A cysteine on a helix, with isoleucine and leucine a turn away and charged side chains nearby, marked this site on an MPN domain-containing protein from Bacillota. All structures and outcomes here were computed by prediction, and none came from an assay.

Target sequence: MVHPRELFKEALRRSAASVICLHNHPSGDPAPSHEDIEVTKRLIECGHILGMEVLDHIIIGDRKFSSLKEQGYI

Starting antibody Fv: VH: QVQLVQSGAEVKKPGASVKVSCKAFGYTFTEYLMHWVRQAPGQGLEWVGWIAPFIDLTNYAQKFQGRVTMTRDTSISTAYMELSRLRSDDTAVYYCARTLGYYRGRGGLAYWGQGTMVTVSS VL: DIQMTQSPSSVSASVGDRVTIACRASQSISSRLNWYQQRPGKAPQLLIYAASSLQSGVPSRFSGSGSGTDFTLTINSLQPEDFATYYCQQSNINRFTFGGGTKLEIK

Computed backbone of the complex, before any changes:
Amino acid sequence: MVHPRELFKEALRRSAASVICLHNHPSGDPAPSHEDIEVTKRLIECGHILGMEVLDHIIIGDRKFSSLKEQGYI
Amino acid sequence: QVQLVQSGAEVKKPGASVKVSCKAFGYTFTEYLMHWVRQAPGQGLEWVGWIAPFIDLTNYAQKFQGRVTMTRDTSISTAYMELSRLRSDDTAVYYCARTLGYYRGRGGLAYWGQGTMVTVSS
Amino acid sequence: DIQMTQSPSSVSASVGDRVTIACRASQSISSRLNWYQQRPGKAPQLLIYAASSLQSGVPSRFSGSGSGTDFTLTINSLQPEDFATYYCQQSNINRFTFGGGTKLEIK
């Protein structure tokens, strides 16, 4: 489970102005789940409040990936 | 009509802790960062840190790491700053302040509480 | 941390004068610079944000300029109510830092 507090805590430690979130699917299928899309919306909301833009969310499968920005979720 | 109302003055001995409250009115508490800034008598402004109430995320000035804890209670729109192991040079007015604009976590501090005097003396 | 250096530390001026206060950052902060006025016994008040944007309700005799490392607050036609201490502040989301302040005294 992606935890926004821990993601942004690490981003603050690195002095980041923006973030790209990455995670993998053990199935090898990079298609975003409903949960992935909901988490992405929460991350974007947190990013707006914090002033740290979430540029993309990348889901990594077996030698492929999905960009939620390219798919219009961001 | 954004308003920040702080708890009353405190007198403490060295080694004690103090917890200052800041109750927010007139806006959605979880949508903005809350900052804490202090000012020793006759001195300039010193940033202590901020809390993001939405996700209970905090960021503190290096000087205060390990001594300050910022918390909140979203049910009553209230932020707290606790400073431990007090020493005489912690004597100051402590302000809470809210940032300008919903999407500008890097914005200026547009709204300020009235300040809370904390006096540390033996 | 980004250090903010204000100059002068104090200035004496007459009503009607033009006053300029400088603020320098130890590294580039783009336009993430804010100015505050603090009257004796009161909380600070935001005057200028994003280097040059005037906060609502602030008189137009106040203006801000600069980007990068060098910033200026200008008060045109100084008024008696402008007696106060002025602070610059950089607004990096990781940590904020304030300048040391400039005390403006009216002759």
């Amino acid at each position: 489970m992606v935890h926004p507090r821990e993601l942004f805590k690490e981003a603050l430690r690195r002095s980041a102005a923006s973030v790209i979130c990455l995670h993998n699917h053990p199935s090898g299928d990079p298609a975003p789940s409903h949960e992935d899309i909901e988490v992405t919306k929460r991350l974007i909301e947190c990013g707006h409040i914090l002033g740290m833009e979430v540029l993309d969310h990348i889901i990594i499968g077996d030698r492929k990936f999905s960009s939620l920005k390219e798919q219009g979720y961001i | 009509q954004v308003q920040l109302v702080q708890s009353g003055a405190e007198v403490k001995k060295p080694g004690a802790s103090v917890k200052v409250s800041c109750k927010a009115f007139g806006y959605t508490f979880t949508e903005y960062l809350m900052h804490w800034v202090r000012q020793a008598p006759g001195q300039g402004l010193e940033w202590v840190g901020w809390i993001a109430p939405f996700i209970d995320l905090t960021n503190y000035a290096q000087k205060f790491q390990g001594r300050v804890t910022m918390t909140r209670d979203t049910s009553i729109s209230t932020a707290y700053m606790e400073l431990s192991r007090l020493r005489s040079d912690d004597t100051a007015v402590y302000y809470c302040a809210r940032t300008l604009g919903y999407y500008r976590g890097r914005g200026g501090l547009a709204y300020w509480g009235q300040g809370t005097m904390v006096t540390v003396s033996s | 941390d980004i250090q903010m250096t204000q100059s002068p530390s104090s200035v004496s001026a007459s009503v009607g004068d033009r006053v300029t206060i400088a603020c320098r950052a130890s590294q580039s902060i783009s336009s993430r610079l804010n100015w505050y006025q603090q009257r004796p016994g009161k909380a600070p008040q935001l005057l200028i944000y994003a280097a040059s944007s005037l906060q609502s309700g602030v008189p137009s005799r106040f203006s801000g300029s600069g980007s990068g490392t060098d910033f200026t607050l200008t008060i045109n036609s100084l008024q008696p109510e402008d007696f106060a201490t002025y602070y610059c502040q950089q607004s990096n989301i990781n940590r904020f830092t304030f300048g040391g302040g400039t005390k403006l005294e009216i002759k």

Numbering is sequential along each chain; binder residues carry VH or VL, and unprefixed residues belong to the target. Initially, VH Phe54 and VH Ile55 met the cysteine, Cys46, while VH Trp50 and VH Leu57 covered Leu12 and Leu50. Each variant was made from the parent, the best design so far.

The binder with VH I55V/N59W was a weaker predicted hit than the parent. VH Ile55 had rested against Pro4 and Cys46, while VH Asn59 only grazed Leu12. The variant could not be placed reliably, so contacts did not explain the loss.

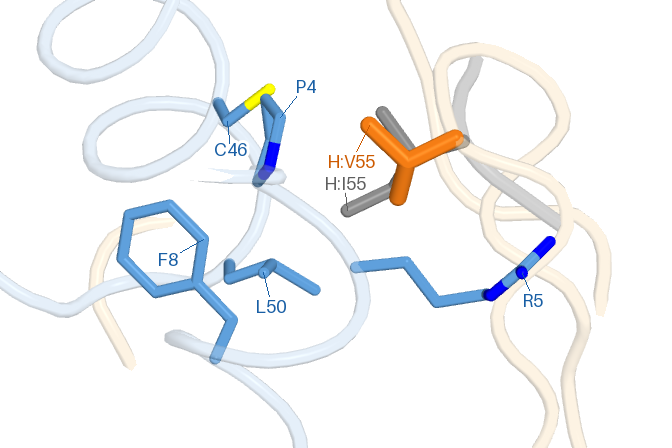
VH I55V near Pro4, Arg5 and Cys46, with the old side chain gray, the new one orange and target residues blue. Dashes in these pictures mark polar contacts in a single prediction; some don't hold up in repeat predictions, and the text doesn't count them.

When VH A52P/R106E was introduced, modelled binding weakened greatly. VH Ala52 had brushed Leu50, and VH Arg106 had hydrogen-bonded to the Gly51 backbone. No dependable pose emerged, but glutamate cannot donate that bond, and proline may have distorted CDR-H2.

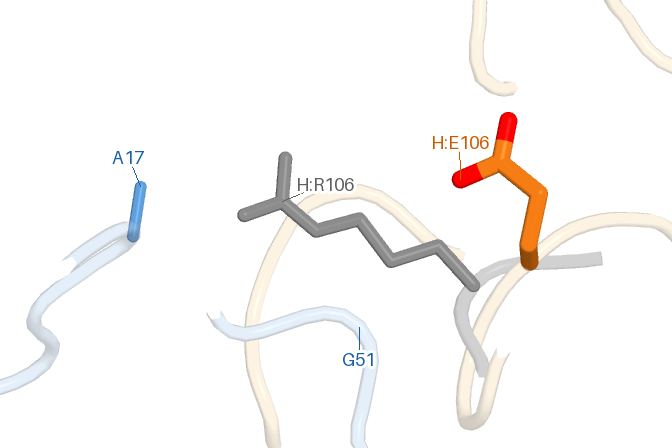
VH R106E laid onto the parent's pose, near Ala17 and Gly51.

VH I55W/Y103I was expected to lower affinity sharply. The swaps replaced the side chain against Pro4 and Cys46 and removed the ring against His48. The new arrangement was uncertain, though tryptophan may have been too bulky beside the cysteine.

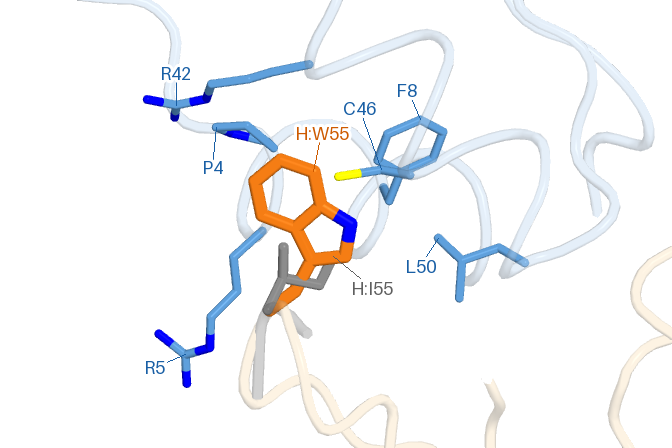
VH I55W laid onto the parent's pose, near Pro4, Arg42 and Cys46.

The VH W50M/D56Q/R106M variant looked like a worse binder in the prediction. It gave up the indole on Leu12 and Leu50, the aspartate beside Arg5 and the arginine bonded to Gly51. Without a trustworthy pose, these costs could not be separated.

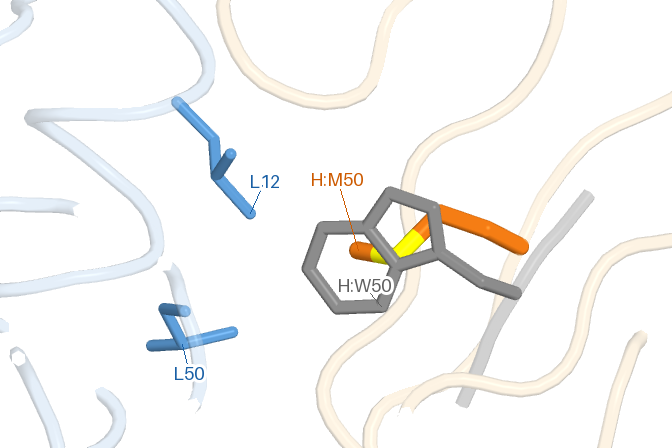
VH W50M near Leu12 and Leu50.

The predicted grip of the VH F54W/L57D variant loosened greatly. VH Phe54 had covered Cys46 and Ile49, and VH Leu57 had nestled among Phe8, Lys9, Leu12 and Leu50. The complex was unresolved, but burying a carboxylate there was plausibly costly, as was fitting a larger ring nearby.

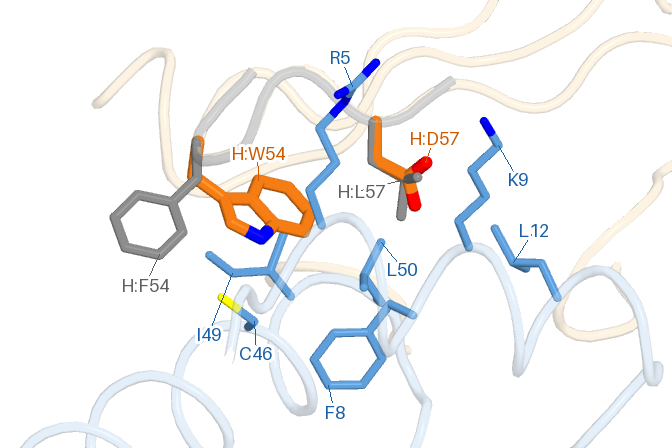
VH F54W/L57D laid onto the parent's pose, near Phe8, Leu12, Cys46 and Ile49.

With VH W50F/L57F and VL I93V, the binder's computed hold was far weaker. The original side chains had lain against Leu12, Leu50 and Met52, and their replacements found no convincing placement. All remained hydrophobic, suggesting that shape mattered too.

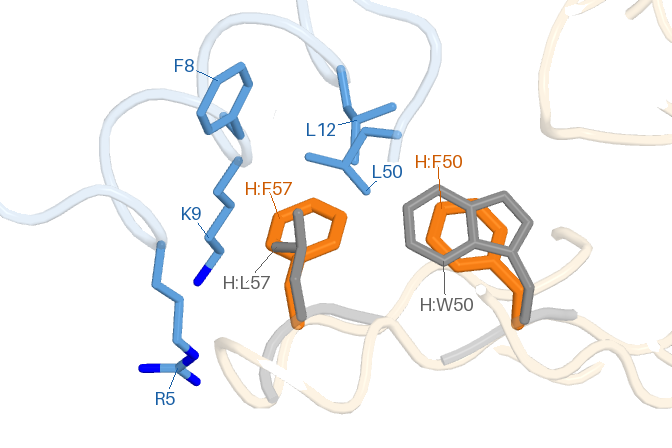
VH W50F/L57F laid onto the parent's pose, near Phe8, Leu12 and Leu50.

The binder with VH F54L/Y103K and VL N94H was a stronger predicted hit and became the parent. In CDR-L3, VL His94 still met Leu12 and Ser15, added Met52, and traded a hydrogen bond with Ser15 for one with the Ala16 backbone. VH Leu54 kept Ile49 but left Cys46, VH Lys103 lost steady contact with His48, and VH Ile55 gained Arg5. Histidine's ability to both pack and hydrogen-bond may have helped, although no swap was isolated.

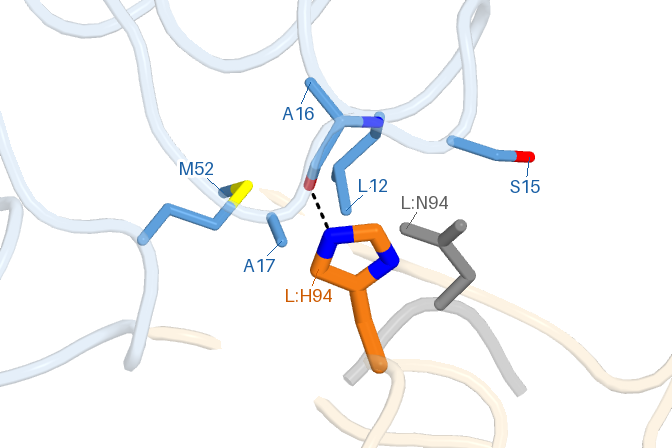
VL N94H near Leu12, Ser15, Ala16 and Met52.

When VH L57I/R104K was introduced, predicted binding weakened. VH Ile57 kept Phe8 and Lys9 and reached Arg5, but lost Leu12 and Leu50, while VL His94 left Met52. Neither side chain at VH 104 engaged the target steadily, so isoleucine's branching near the backbone seemed the likelier cause.

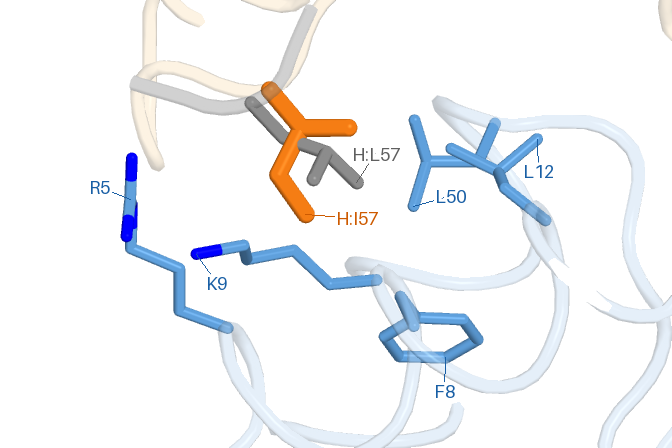
VH L57I near Arg5, Phe8, Lys9, Leu12 and Leu50.

VH A52L/N59W was expected to raise affinity, and both swaps were carried forward. Two marginal CDR-H2 positions became full participants: VH Leu52 settled against Cys46, Ile49 and Leu50, and VH Trp59 against Leu12 and Arg13. VH Leu33 also gained Ile49, and VH Ile55 gained Arg42. The added burial apparently outweighed VH Leu57 leaving Leu50 and VH Glu31 approaching the like-charged Glu45. VH N59W had earlier appeared in a losing variant, so its company evidently mattered.

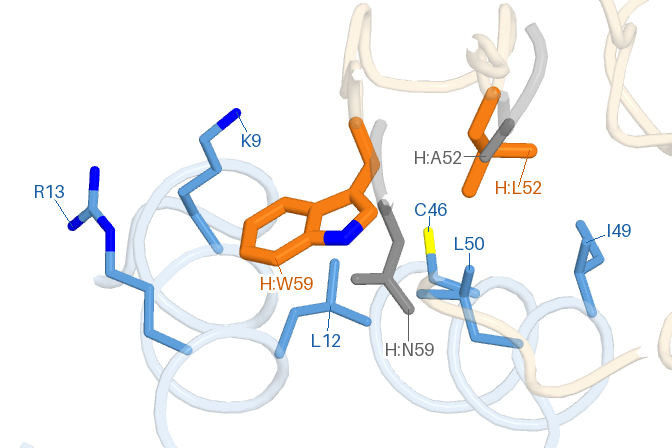
VH A52L/N59W near Leu12, Arg13, Cys46, Ile49 and Leu50.

The VH D56I/L57I variant looked like a far worse binder in the model. VH Asp56 had only skimmed Arg5, whereas VH Leu57 had lain along Arg5, Lys9 and Leu12. No reliable pose resulted; two adjacent beta-branched replacements may have strained the loop, and an acid facing a basic helix was gone.

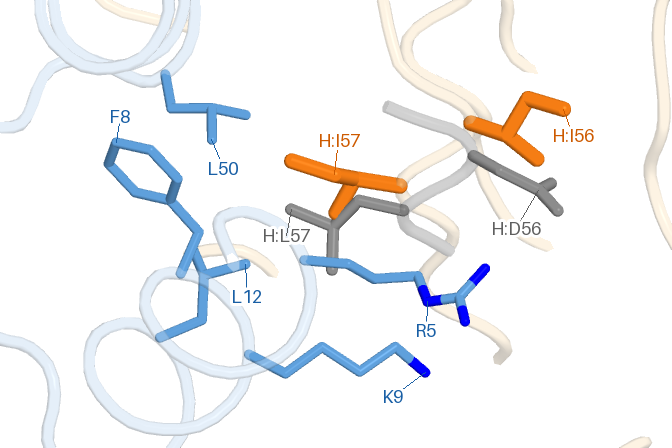
VH D56I/L57I near Arg5, Lys9 and Leu12.

The modelled grip of the VH L52F/L57E variant loosened sharply. VH Phe52 kept leucine's partners, and VH Glu57 formed a salt bridge with Lys9 but lost Leu12. VH Leu54 also left Glu45, and VH Ile55 left Arg42 and Cys46. The larger ring may have displaced the loop, and the new charge pair did not compensate.

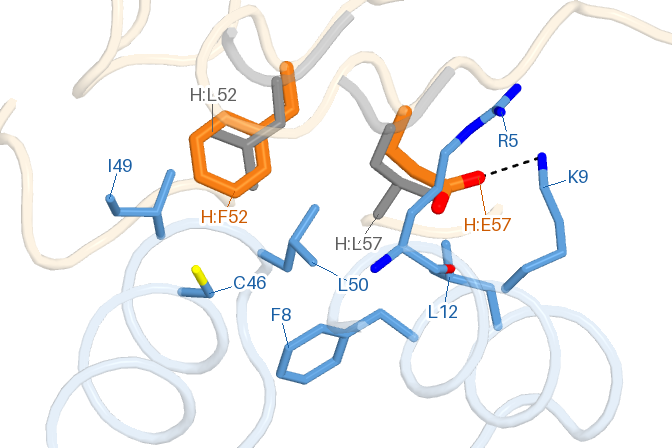
VH L52F/L57E near Lys9, Leu12, Cys46 and Ile49.

In the VH L54H/I55D variant, the predicted hold was much weaker. VH Leu54 had leaned on Glu45 and Cys46, and VH Ile55 on Pro4, Arg42 and Cys46. The geometry was uncertain, but polar replacements probably made a poor cover for the cysteine, even with arginine nearby.

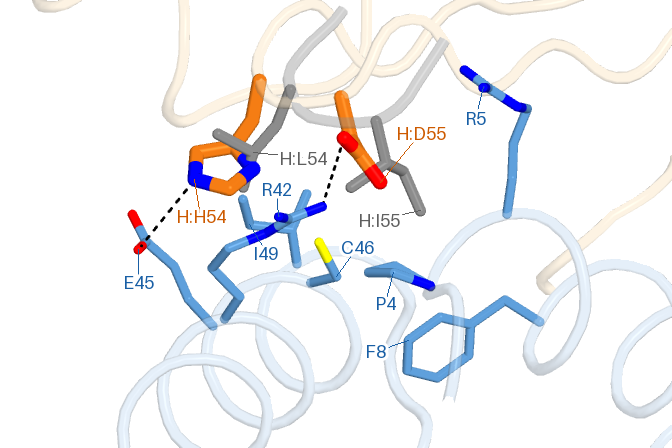
VH L54H/I55D near Pro4, Arg42, Glu45 and Cys46.

The binder with VH D56E/R106K was predicted to be a comparable hit, and the parent stayed. The longer VH Glu56 formed a salt bridge with Arg5, and VH Ile55 gained a backbone hydrogen bond to that arginine. VH 106 had no lasting contact before or after. The polar gains may merely have repaid the cost of shedding water.

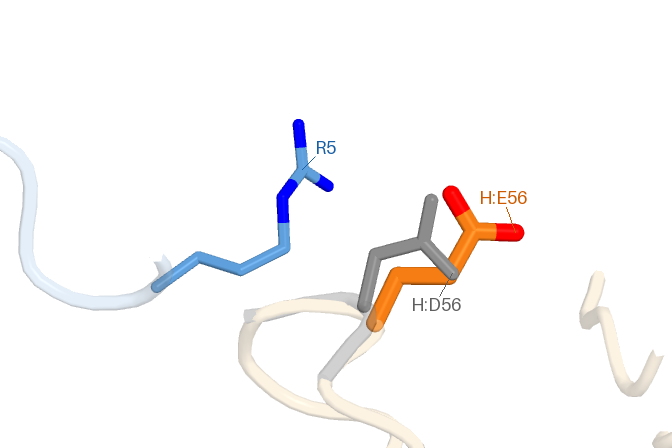
VH D56E near Arg5.

When VH E31K/I55V was introduced, computed binding improved, giving a new parent. In CDR-H1, VH Lys31 only grazed Glu45 and Ile49, but the acid-to-acid encounter was gone. VH Val55 kept Arg42 and Cys46 while exchanging Pro4 for Arg5, and VH Arg104 gained a hydrogen bond with His48, backbone to backbone. Relief of repulsion was a plausible cause, though valine's share remained unknown.

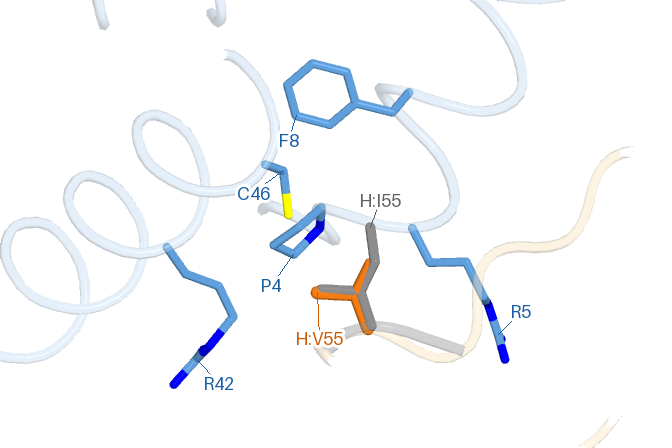
VH I55V near Pro4, Arg5, Arg42 and Cys46.

VH L33Y/D56L/K103N was expected to lower affinity greatly. In this parent, VH Leu33 sat on Ile49, VH Asp56 formed a salt bridge with Arg5, and VH Lys103 scarcely reached His48. With no credible pose, crowding by tyrosine and loss of the charge pair were only possible explanations.

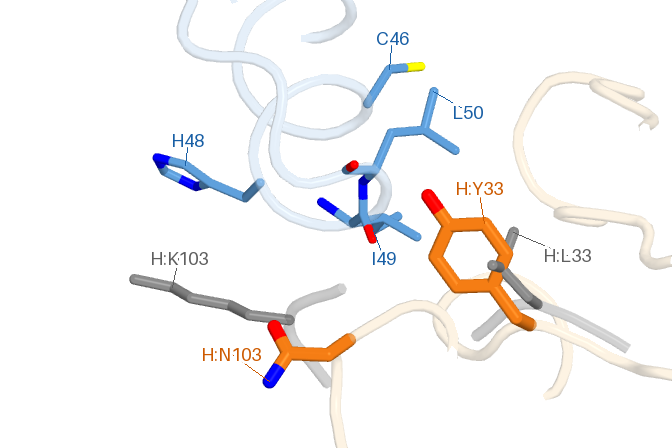
VH L33Y/K103N laid onto the parent's pose, near His48 and Ile49.

The VH L52A/V55I variant looked like a worse binder in the prediction. Both swaps restored starting residues. VH Ala52 lost Cys46 and Ile49 and merely brushed Leu50, while VH Ile55 returned to Pro4 and Cys46. The Arg5 salt bridge and His48 backbone bond disappeared, despite gains elsewhere. This supported a role for leucine filling the space at VH 52, without separating it from valine.

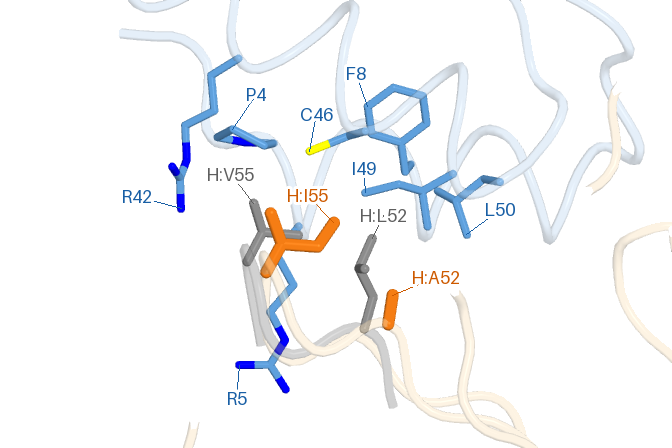
VH L52A/V55I near Pro4, Cys46, Ile49 and Leu50.

The best design carried VH E31K/A52L/F54L/I55V/N59W/Y103K and VL N94H. It was predicted to bind far better than the start, with moderate confidence in its interface.

Final sequence: VH: QVQLVQSGAEVKKPGASVKVSCKAFGYTFTKYLMHWVRQAPGQGLEWVGWILPLVDLTWYAQKFQGRVTMTRDTSISTAYMELSRLRSDDTAVYYCARTLGYKRGRGGLAYWGQGTMVTVSS VL: DIQMTQSPSSVSASVGDRVTIACRASQSISSRLNWYQQRPGKAPQLLIYAASSLQSGVPSRFSGSGSGTDFTLTINSLQPEDFATYYCQQSNIHRFTFGGGTKLEIK

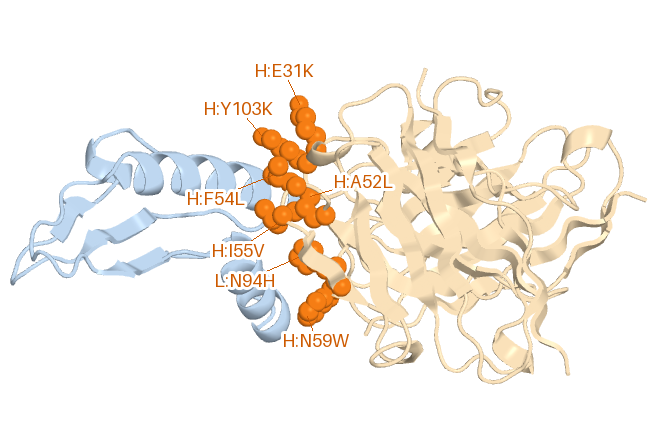
The final complex, with the target pale blue, the binder pale orange and side chains differing from the start as orange spheres.

The predictions favored a closely fitted hydrophobic surface, mostly from CDR-H2, spanning both target helices. Around Cys46, Ile49 and Leu50, that meant leucine at VH 33 and VH 52, with VH Leu54 and VH Val55 extending toward Arg42. Around Leu12, it meant tryptophan at VH 50 and VH 59, leucine at VH 57, and VL His94, which finally hydrogen-bonded to the Leu50 backbone. CDR-H3 added VH Tyr102 on Ile49 and the backbone of VH Arg104 on His48. At the rim, the models favored an acid at VH 56 facing Arg5, VH Thr58 hydrogen-bonding to Lys9, and lysine over glutamate at VH 31 near Glu45.

They argued against replacing VH Trp50 or VH Leu57, putting proline or a large ring at VH 52, placing bulk or charge at VH 55, and counting on a salt bridge to repay lost packing. Because every variant combined swaps, each of these preferences remained an inference.